Biochemist: How does a minibinder grip a surface that mixes acids and amides with greasy methionines and aromatic rings? The target is a DUF1311 domain-containing protein from Novosphingopyxis.

Target sequence: MFFAIAMLLSAQDPVITTNQAYNDCLMKLTVSSLDEKKSEKEFVAAANDVCASQRDAYRAAVVKSEREFGSSQADAASYADEEIANILAMMKNNYANYSESNTRPVLR

Starting binder: MSEEEIAKARERQLKRLARALQQALAQLENGGQIPVDEEAIEELIAETERLIAESPEVPEELKEQIQEIIAEVRQAIEERNNQ

A model of the two together, with the target as the first chain:
């Protein structure tokens, strides 16, 4: 499929690009953490360290977008923090499943 | 609501739906052995496509970016179903 190449030619909304970067960081860390046989807790700690810059960029993009649509700073921050918590919870759950089944995600 | 407020509400919703689709894609890619509710994802796609069609005032570049995400999600579902 060649449609993925077209993204190089269009403007990219920051919430979309930073979301992709954060998820990509977490998926790569999932693979390396499985190779190193990290516990689930060690994986989460590593995610908060290794992917911190991607998380912070995503958080900032979401806050800015929500502020542009009229949310207060407090509401925008709360919303962004909830989205990040949900992403990390999903990755933590997937990590536990990969560890138990001795499998790995398919990286694109 | 004014026309401007309606347009802004639709753009906000489209950005939120785009992120939901990105999470669906991440789950589809992570989840060869993890249950995925494909019917819910198809409903999310349908809702997103409907809102795109209803939103002429939203920037075309954003709508194009979202359509690319939808295409990736559909491809991931197809690949999963062909395993």
């Amino acid at each position: 499929m060649f449609f993925a190449i077209a993204m190089l030619l269009s403007a990219q909304d920051p919430v979309i690009t930073t979301n992709q970067a954060y998820n990509d960081c977490l998926m790569k860390l999932t693979v390396s953490s499985l190779d190193e046989k990290k516990s689930e807790k060690e994986f989460v700690a590593a995610a908060n360290d290794v992917c911190a810059s991607q998380r912070d960029a995503y958080r900032a993009a979401v806050v800015k977008s929500e502020r542009e649509f009229g949310s207060s700073q407090a509401d925008a921050a709360s919303y962004a923090d909830e989205e990040i918590a949900n992403i990390l919870a999903m990755m933590k759950n997937n990590y536990a499943n990969y560890s138990e089944s001795n499998t790995r995600p398919v990286l694109r | 609501m004014s026309e401007e407020e309606i347009a802004k509400a639709r753009e906000r919703q489209l950005k939120r739906l785009a992120r939901a689709l990105q999470q669906a894609l991440a789950q589809l890619e992570n989840g060869g052995q993890i249950p995925v509710d494909e019917e819910a994802i198809e409903e999310l796609i349908a809702e997103t496509e409907r809102l795109i069609a209803e939103s002429p005032e939203v920037p075309e570049e954003l709508k194009e970016q979202i359509q690319e995400i939808i295409a990736e999600v559909r491809q991931a579902i197809e690949e999963r179903n062909n395993q």

Structural biologist: It must cover hydrophobic side chains without stranding polar ones, and this design starts by using its first and third helices and a loop. Every structure and binding effect we discuss is computed, not measured.

Biochemist: Replacements are always in the binder. K15 pairs with target D13 and touches V15 and F69; E61 touches target A11. Would a K15R, E61R variant be preferred?

Structural biologist: No, the starting design is predicted to bind far better and remains the template, our best so far. R15 pairs with target D13 and E68, but the hydrophobic contacts at both positions disappear, which may outweigh the extra salt bridge.

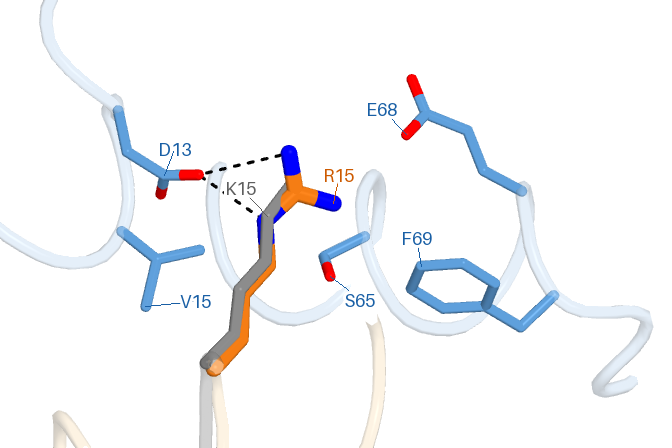
K15R near target D13, E68 and F69, with the old side chain gray, the new orange and target residues blue. Dashes in these pictures mark polar contacts in a single prediction; the text counts only contacts that most of the models share.

Biochemist: N30 lies against target M27, N94 and Y98. Does binding survive N30M intact?

Structural biologist: Yes, and predicted binding improves, making this the template. M30 keeps the backbone hydrogen bond to target Y98 and reaches T30 and P105. A flexible, nonpolar chain probably suits that pocket better than an amide.

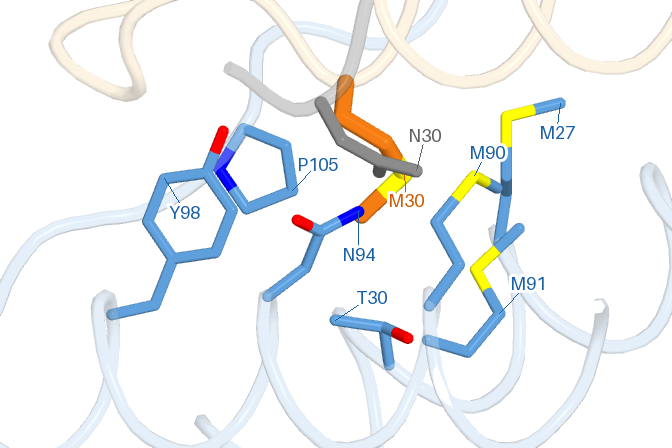
N30M among target M27, T30, Y98 and P105.

Biochemist: R12 pairs with target E66, A18 touches target I16, and Q23 hydrogen-bonds to target N19 and N23. R12E, A18V and Q23Y would impair recognition. True?

Structural biologist: True, predicted recognition suffers greatly. No reliable bound arrangement emerges, so charge repulsion and crowding are only guesses.

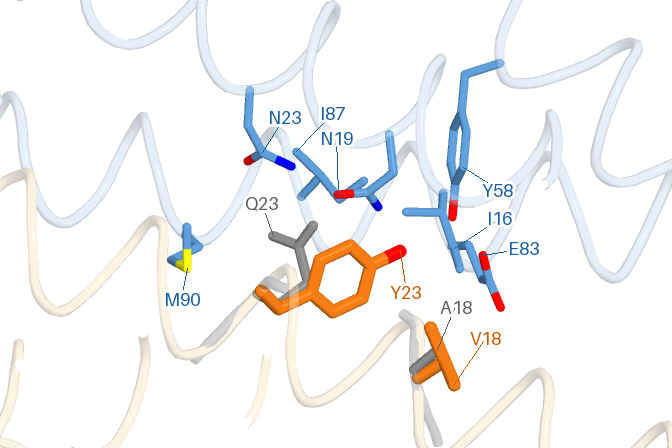
Q23Y and A18V laid onto the earlier pose, near target I16, N19 and N23.

Biochemist: R19 engages target V15, Y58, V62 and E83, Q23 bonds to those two asparagines, and L62 grazes target D13. What do you expect from R19A, Q23E and L62E?

Structural biologist: Probably much weaker binding. A19 and E62 make no lasting contact, and E23 loses the bond to target N19. Removing arginine's packing and salt bridge is a plausible cause, though not isolated.

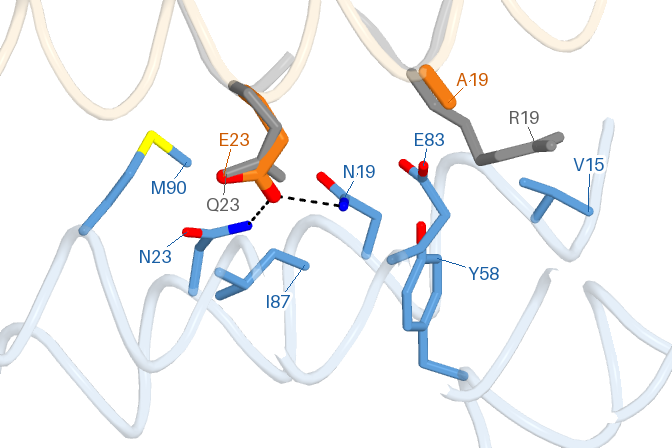
Q23E and R19A near target N23, Y58 and E83.

Biochemist: K15 pairs with target D13, while E29 skims target M27, V106 and L107. Would K15D with E29F be preferred?

Structural biologist: No, the template is predicted to bind far better. F29 reaches target R108, but D15 sits beside target D13, probably turning attraction into repulsion.

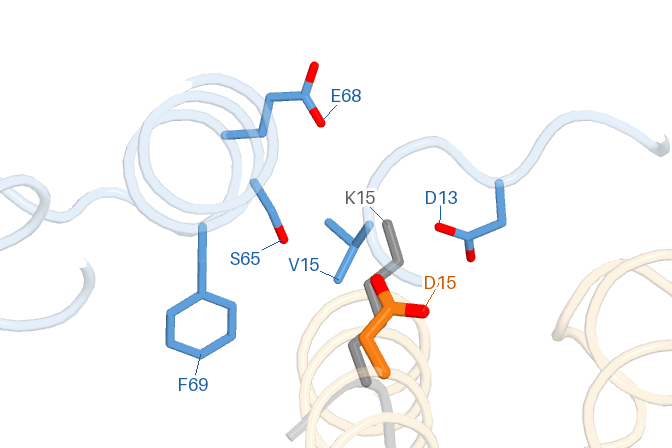
K15D near target D13 and F69.

Biochemist: A9 has no stable partner, Q22 bonds to the target's I16 backbone, and M30 occupies its pocket. Does binding survive A9E, Q22N and M30N?

Structural biologist: No, predicted binding weakens sharply. E9 stays free, N22 bonds to target N19 instead, and N30 loses target T30 and P105. Both shortened chains may lack the necessary reach.

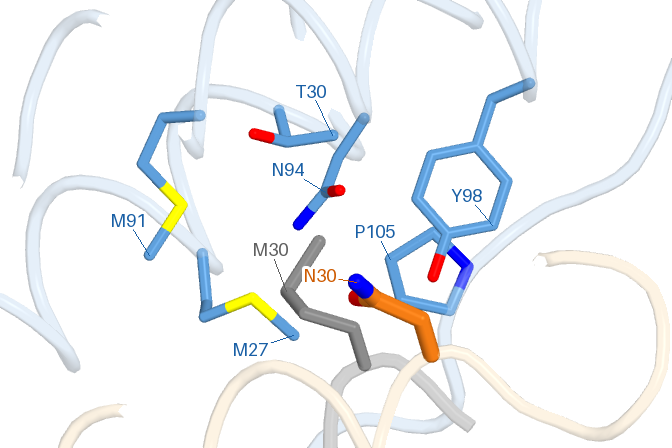
M30N among target M27, T30 and P105.

Biochemist: E11 touches target F69, and loop residue I34 rests on target N94, N97 and Y98. E11L with I34V would impair recognition. True?

Structural biologist: Not true; predicted recognition stays about level, and the template stands. L11 still touches target F69, while V34 only brushes target N94, suggesting that isoleucine's packing is dispensable.

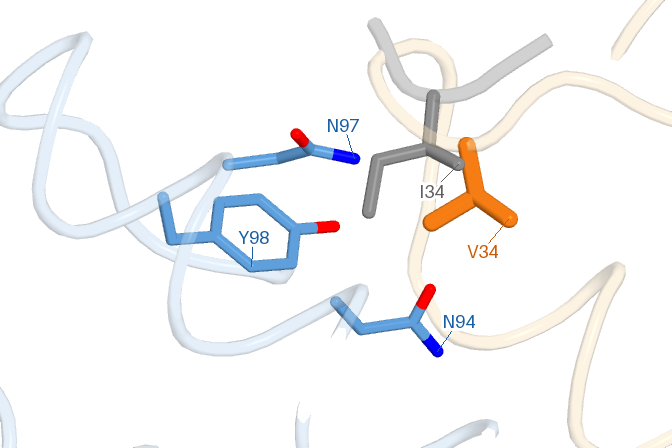
I34V beside target N94, N97 and Y98.

Biochemist: R12 contacts target E66, F69 and S71, and I34 has those same three neighbours. What is expected of R12H with I34R?

Structural biologist: Probably improved binding, and both enter the template. H12 hydrogen-bonds to target E66 and lies against F69; R34 hydrogen-bonds to target N94. Either could help by combining packing with a polar bond.

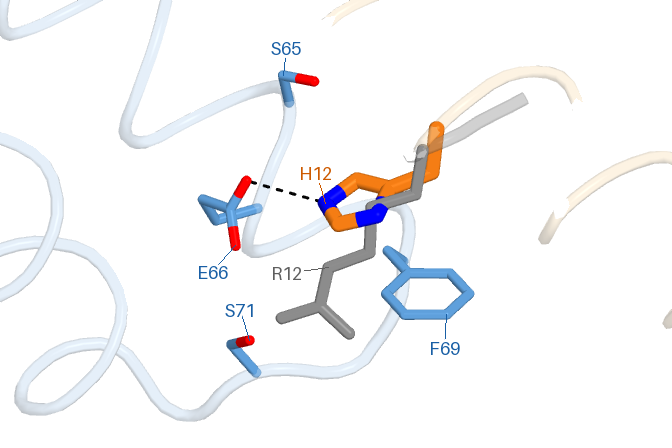
R12H near target E66, F69 and S71.

Biochemist: K15 pairs with target D13, M30 fills its pocket, and G32's backbone bonds to target Y98. Would K15H, M30T and G32Y be preferred?

Structural biologist: No, predictions strongly favor the template. H15 trades the salt bridge for a hydrogen bond, T30 fills less of the pocket, and Y32 swaps its bond for packing. Any of these might be costly.

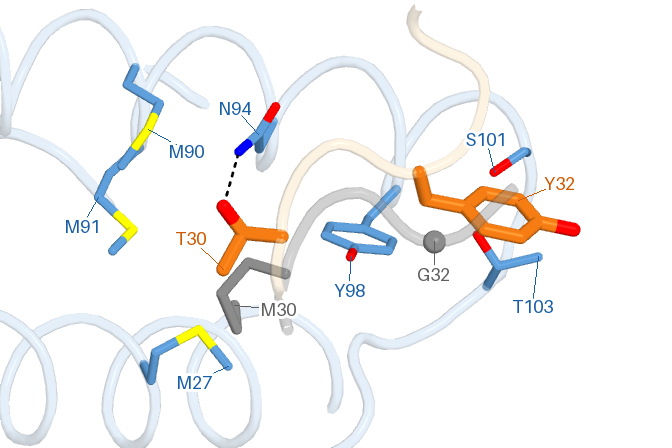
M30T and G32Y near target M27, N94 and Y98.

Biochemist: A18 and I69 both touch target I16, and Q23 bonds to target N19 and N23. Does binding withstand A18E, Q23L and I69F?

Structural biologist: No, modelled binding falls steeply and the binder sits differently. L23 meets target I16 and N19, while E18 and F69 disengage. The original contacts may hold the helices in position.

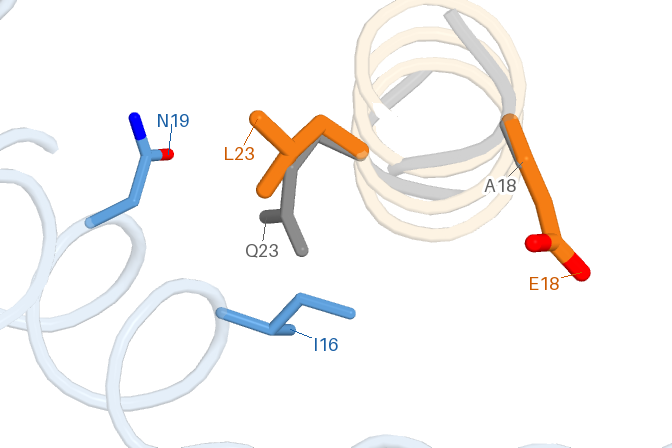
Q23L and A18E near target I16 and N19, with the old binder laid onto the new pose.

Biochemist: A26 hardly reaches target N23, M27, M90 and M91; G32 bonds to target Y98. A26V with G32K would impair recognition. True?

Structural biologist: Not true; computed recognition holds steady, so the template stays. V26 settles against target N23 and M90 while K32 loses the backbone bond, perhaps an even trade.

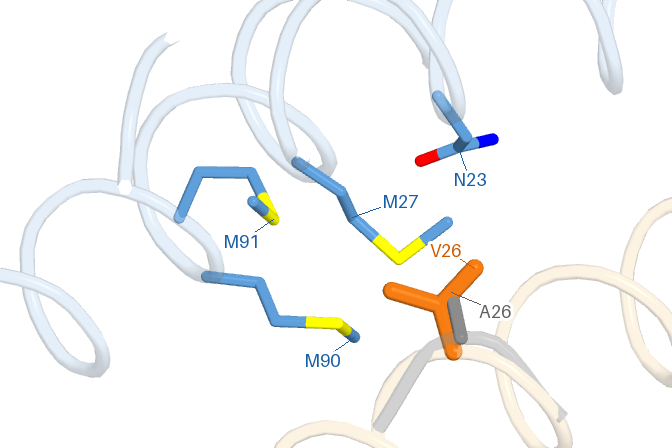
A26V among target N23, M27, M90 and M91.

Biochemist: H12 bonds to target E66, and Q22 to the target's I16 backbone. What should H12V with Q22Y do?

Structural biologist: Greatly diminished binding is expected. V12 keeps only target F69, and Y22 shifts to target Q20, N23 and D24. Its new hydrogen bond apparently cannot replace the two lost.

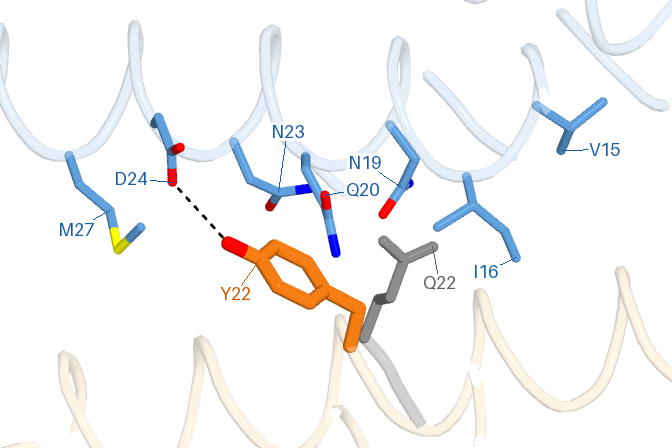
Q22Y near target I16, Q20, N23 and D24.

Biochemist: Q13 makes no lasting target contact. Would Q13L be preferred?

Structural biologist: No; neither is predicted to bind better, and we keep the template. L13 also finds no partner, which probably explains the tie.

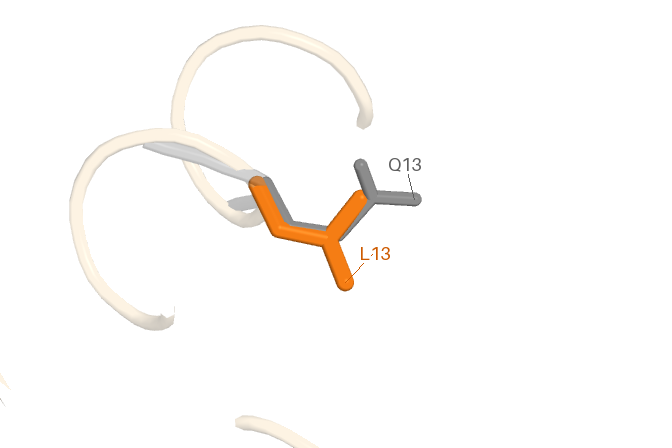
Q13L, with no target residue close enough to draw.

Biochemist: K8 grazes target F69, A26 skims the target's methionines, and Q65 touches target Q12 and I16 and bonds to D13's backbone. Does binding survive K8R, A26G and Q65R?

Structural biologist: No, predicted binding drops heavily. R8 remains marginal, G26 loses contact, and R65 keeps only target I16. The lost bond and glycine's tendency to loosen helices may both matter.

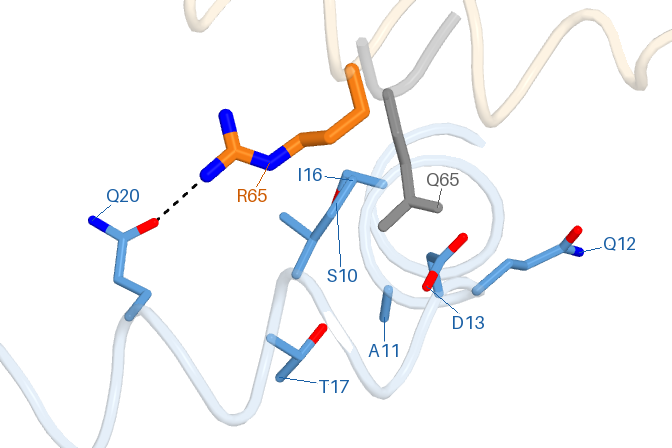
Q65R near target Q12, D13 and I16.

Biochemist: Q27 bonds to target N94 and touches M90; L62 touches target D13. Q27M with L62Y would impair recognition. True?

Structural biologist: True, and the predicted loss is large. The binder's M27 meets target M90 and M91 without the hydrogen bond, and Y62 disengages. Extra nonpolar contact seems insufficient compensation.

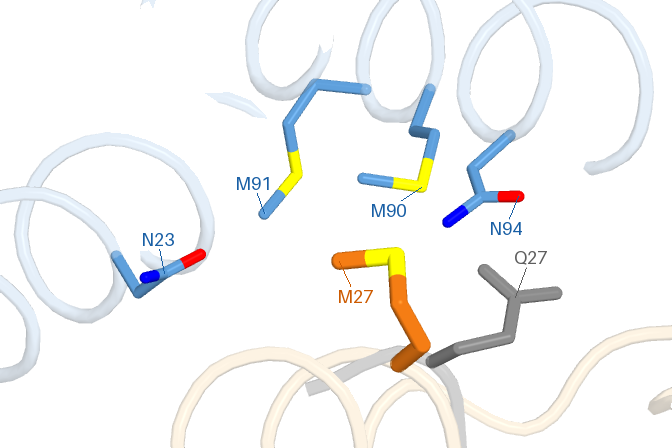
Q27M beside target M90, M91 and N94.

Biochemist: H12 bonds to target E66, G32 to target Y98, and A26 makes only glancing contact. What is the outlook for H12R, A26L and G32P?

Structural biologist: Much weaker binding is expected. R12 pairs with target E66, and L26 contacts target N23 and three methionines, but P32 loses the backbone bond. Binder R19 also loses its bonds to target Y58 and E83, so leucine or proline may displace the helix.

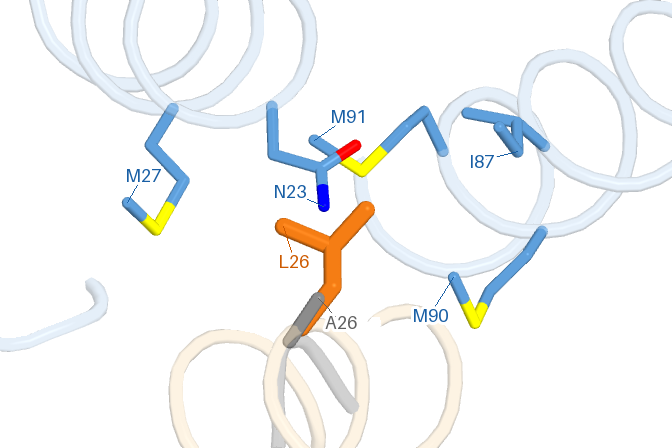
A26L among target N23, M27, M90 and M91.

Biochemist: A9 now touches target F69, and L62 touches target D13. Would A9L with L62Q be preferred?

Structural biologist: No, the template binds far better in the predictions. L9 keeps its contact and Q62 loosens, which hardly explains so much. Binder R16 and R19 rearrange their hydrogen bonds, possibly contributing.

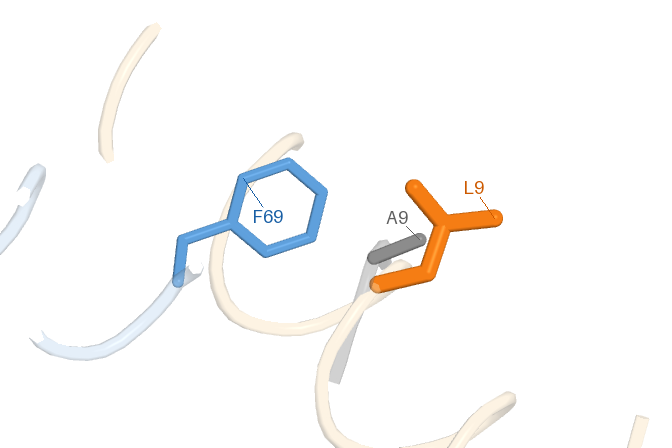
A9L beside target F69.

Biochemist: A26 skims the target's methionines, E29 touches target M27, and G31 grazes target N94 and Y98. Does binding survive A26T, E29I and G31A?

Structural biologist: Yes, predicted binding improves, and all three join the template. T26 nestles against target N23, M27 and M90, I29 meets target M27, and A31 stays peripheral. Closer packing or a steadier helix could be responsible.

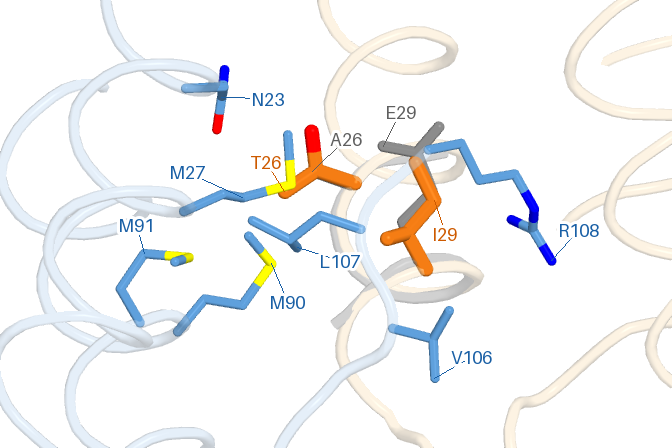
A26T and E29I near target N23, M27 and M90.

Biochemist: M30 touches target M27, T30, M91, N94 and P105; E61 touches target A11. M30L with E61F would impair recognition. True?

Structural biologist: Not true; predicted recognition is about unchanged, so neither is kept. L30 retains all but target T30, and F61 adds target Q12 and D13. Leucine seems an adequate hydrophobic substitute.

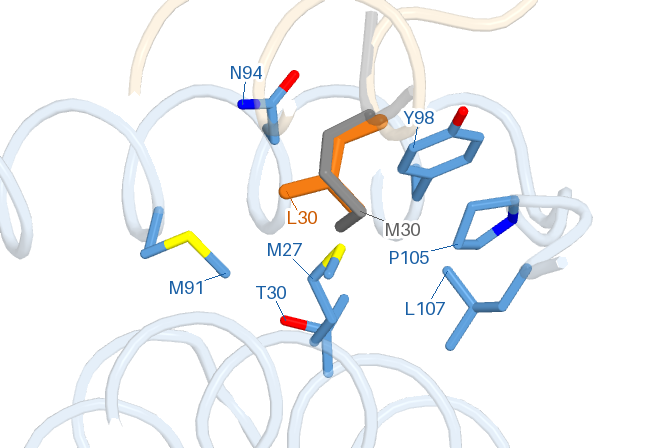
M30L among target M27, M91, N94 and P105.

Biochemist: Which design comes out best?

Structural biologist: The one carrying R12H, A26T, E29I, N30M, G31A and I34R, predicted to bind far better than the start: MSEEEIAKAREHQLKRLARALQQALTQLIMAGQRPVDEEAIEELIAETERLIAESPEVPEELKEQIQEIIAEVRQAIEERNNQ

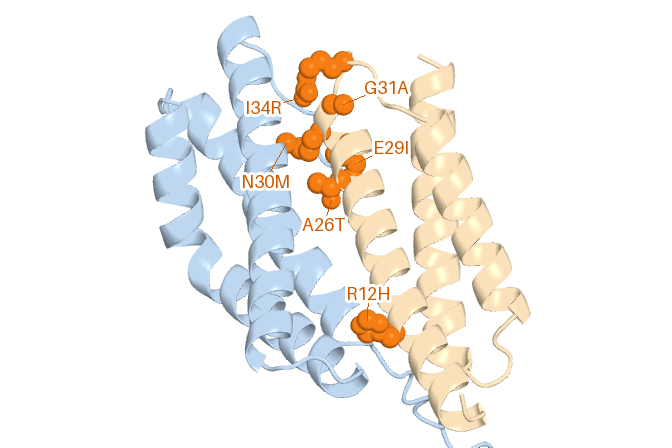
The final complex, with the target pale blue, the binder pale orange and changed side chains as orange spheres.

Biochemist: So what does this target want from a binder?

Structural biologist: The predictions favor a long nonpolar side chain at binder position 30, the only gain traced to a single replacement. Grouped replacements suggest histidine at 12, a modest branched residue at 26, isoleucine at 29 and arginine at 34.

They also favor keeping binder K15 and R19 opposite target D13 and E83, glutamines at 22, 23, 27 and 65 for hydrogen bonds, and nonpolar A18, L62 and I69 around target D13 and I16. They discourage facing acid with acid, trading those glutamines' bonds for bulk, or putting a short polar residue at 30, although the losses all come from combined replacements, leaving individual blame uncertain.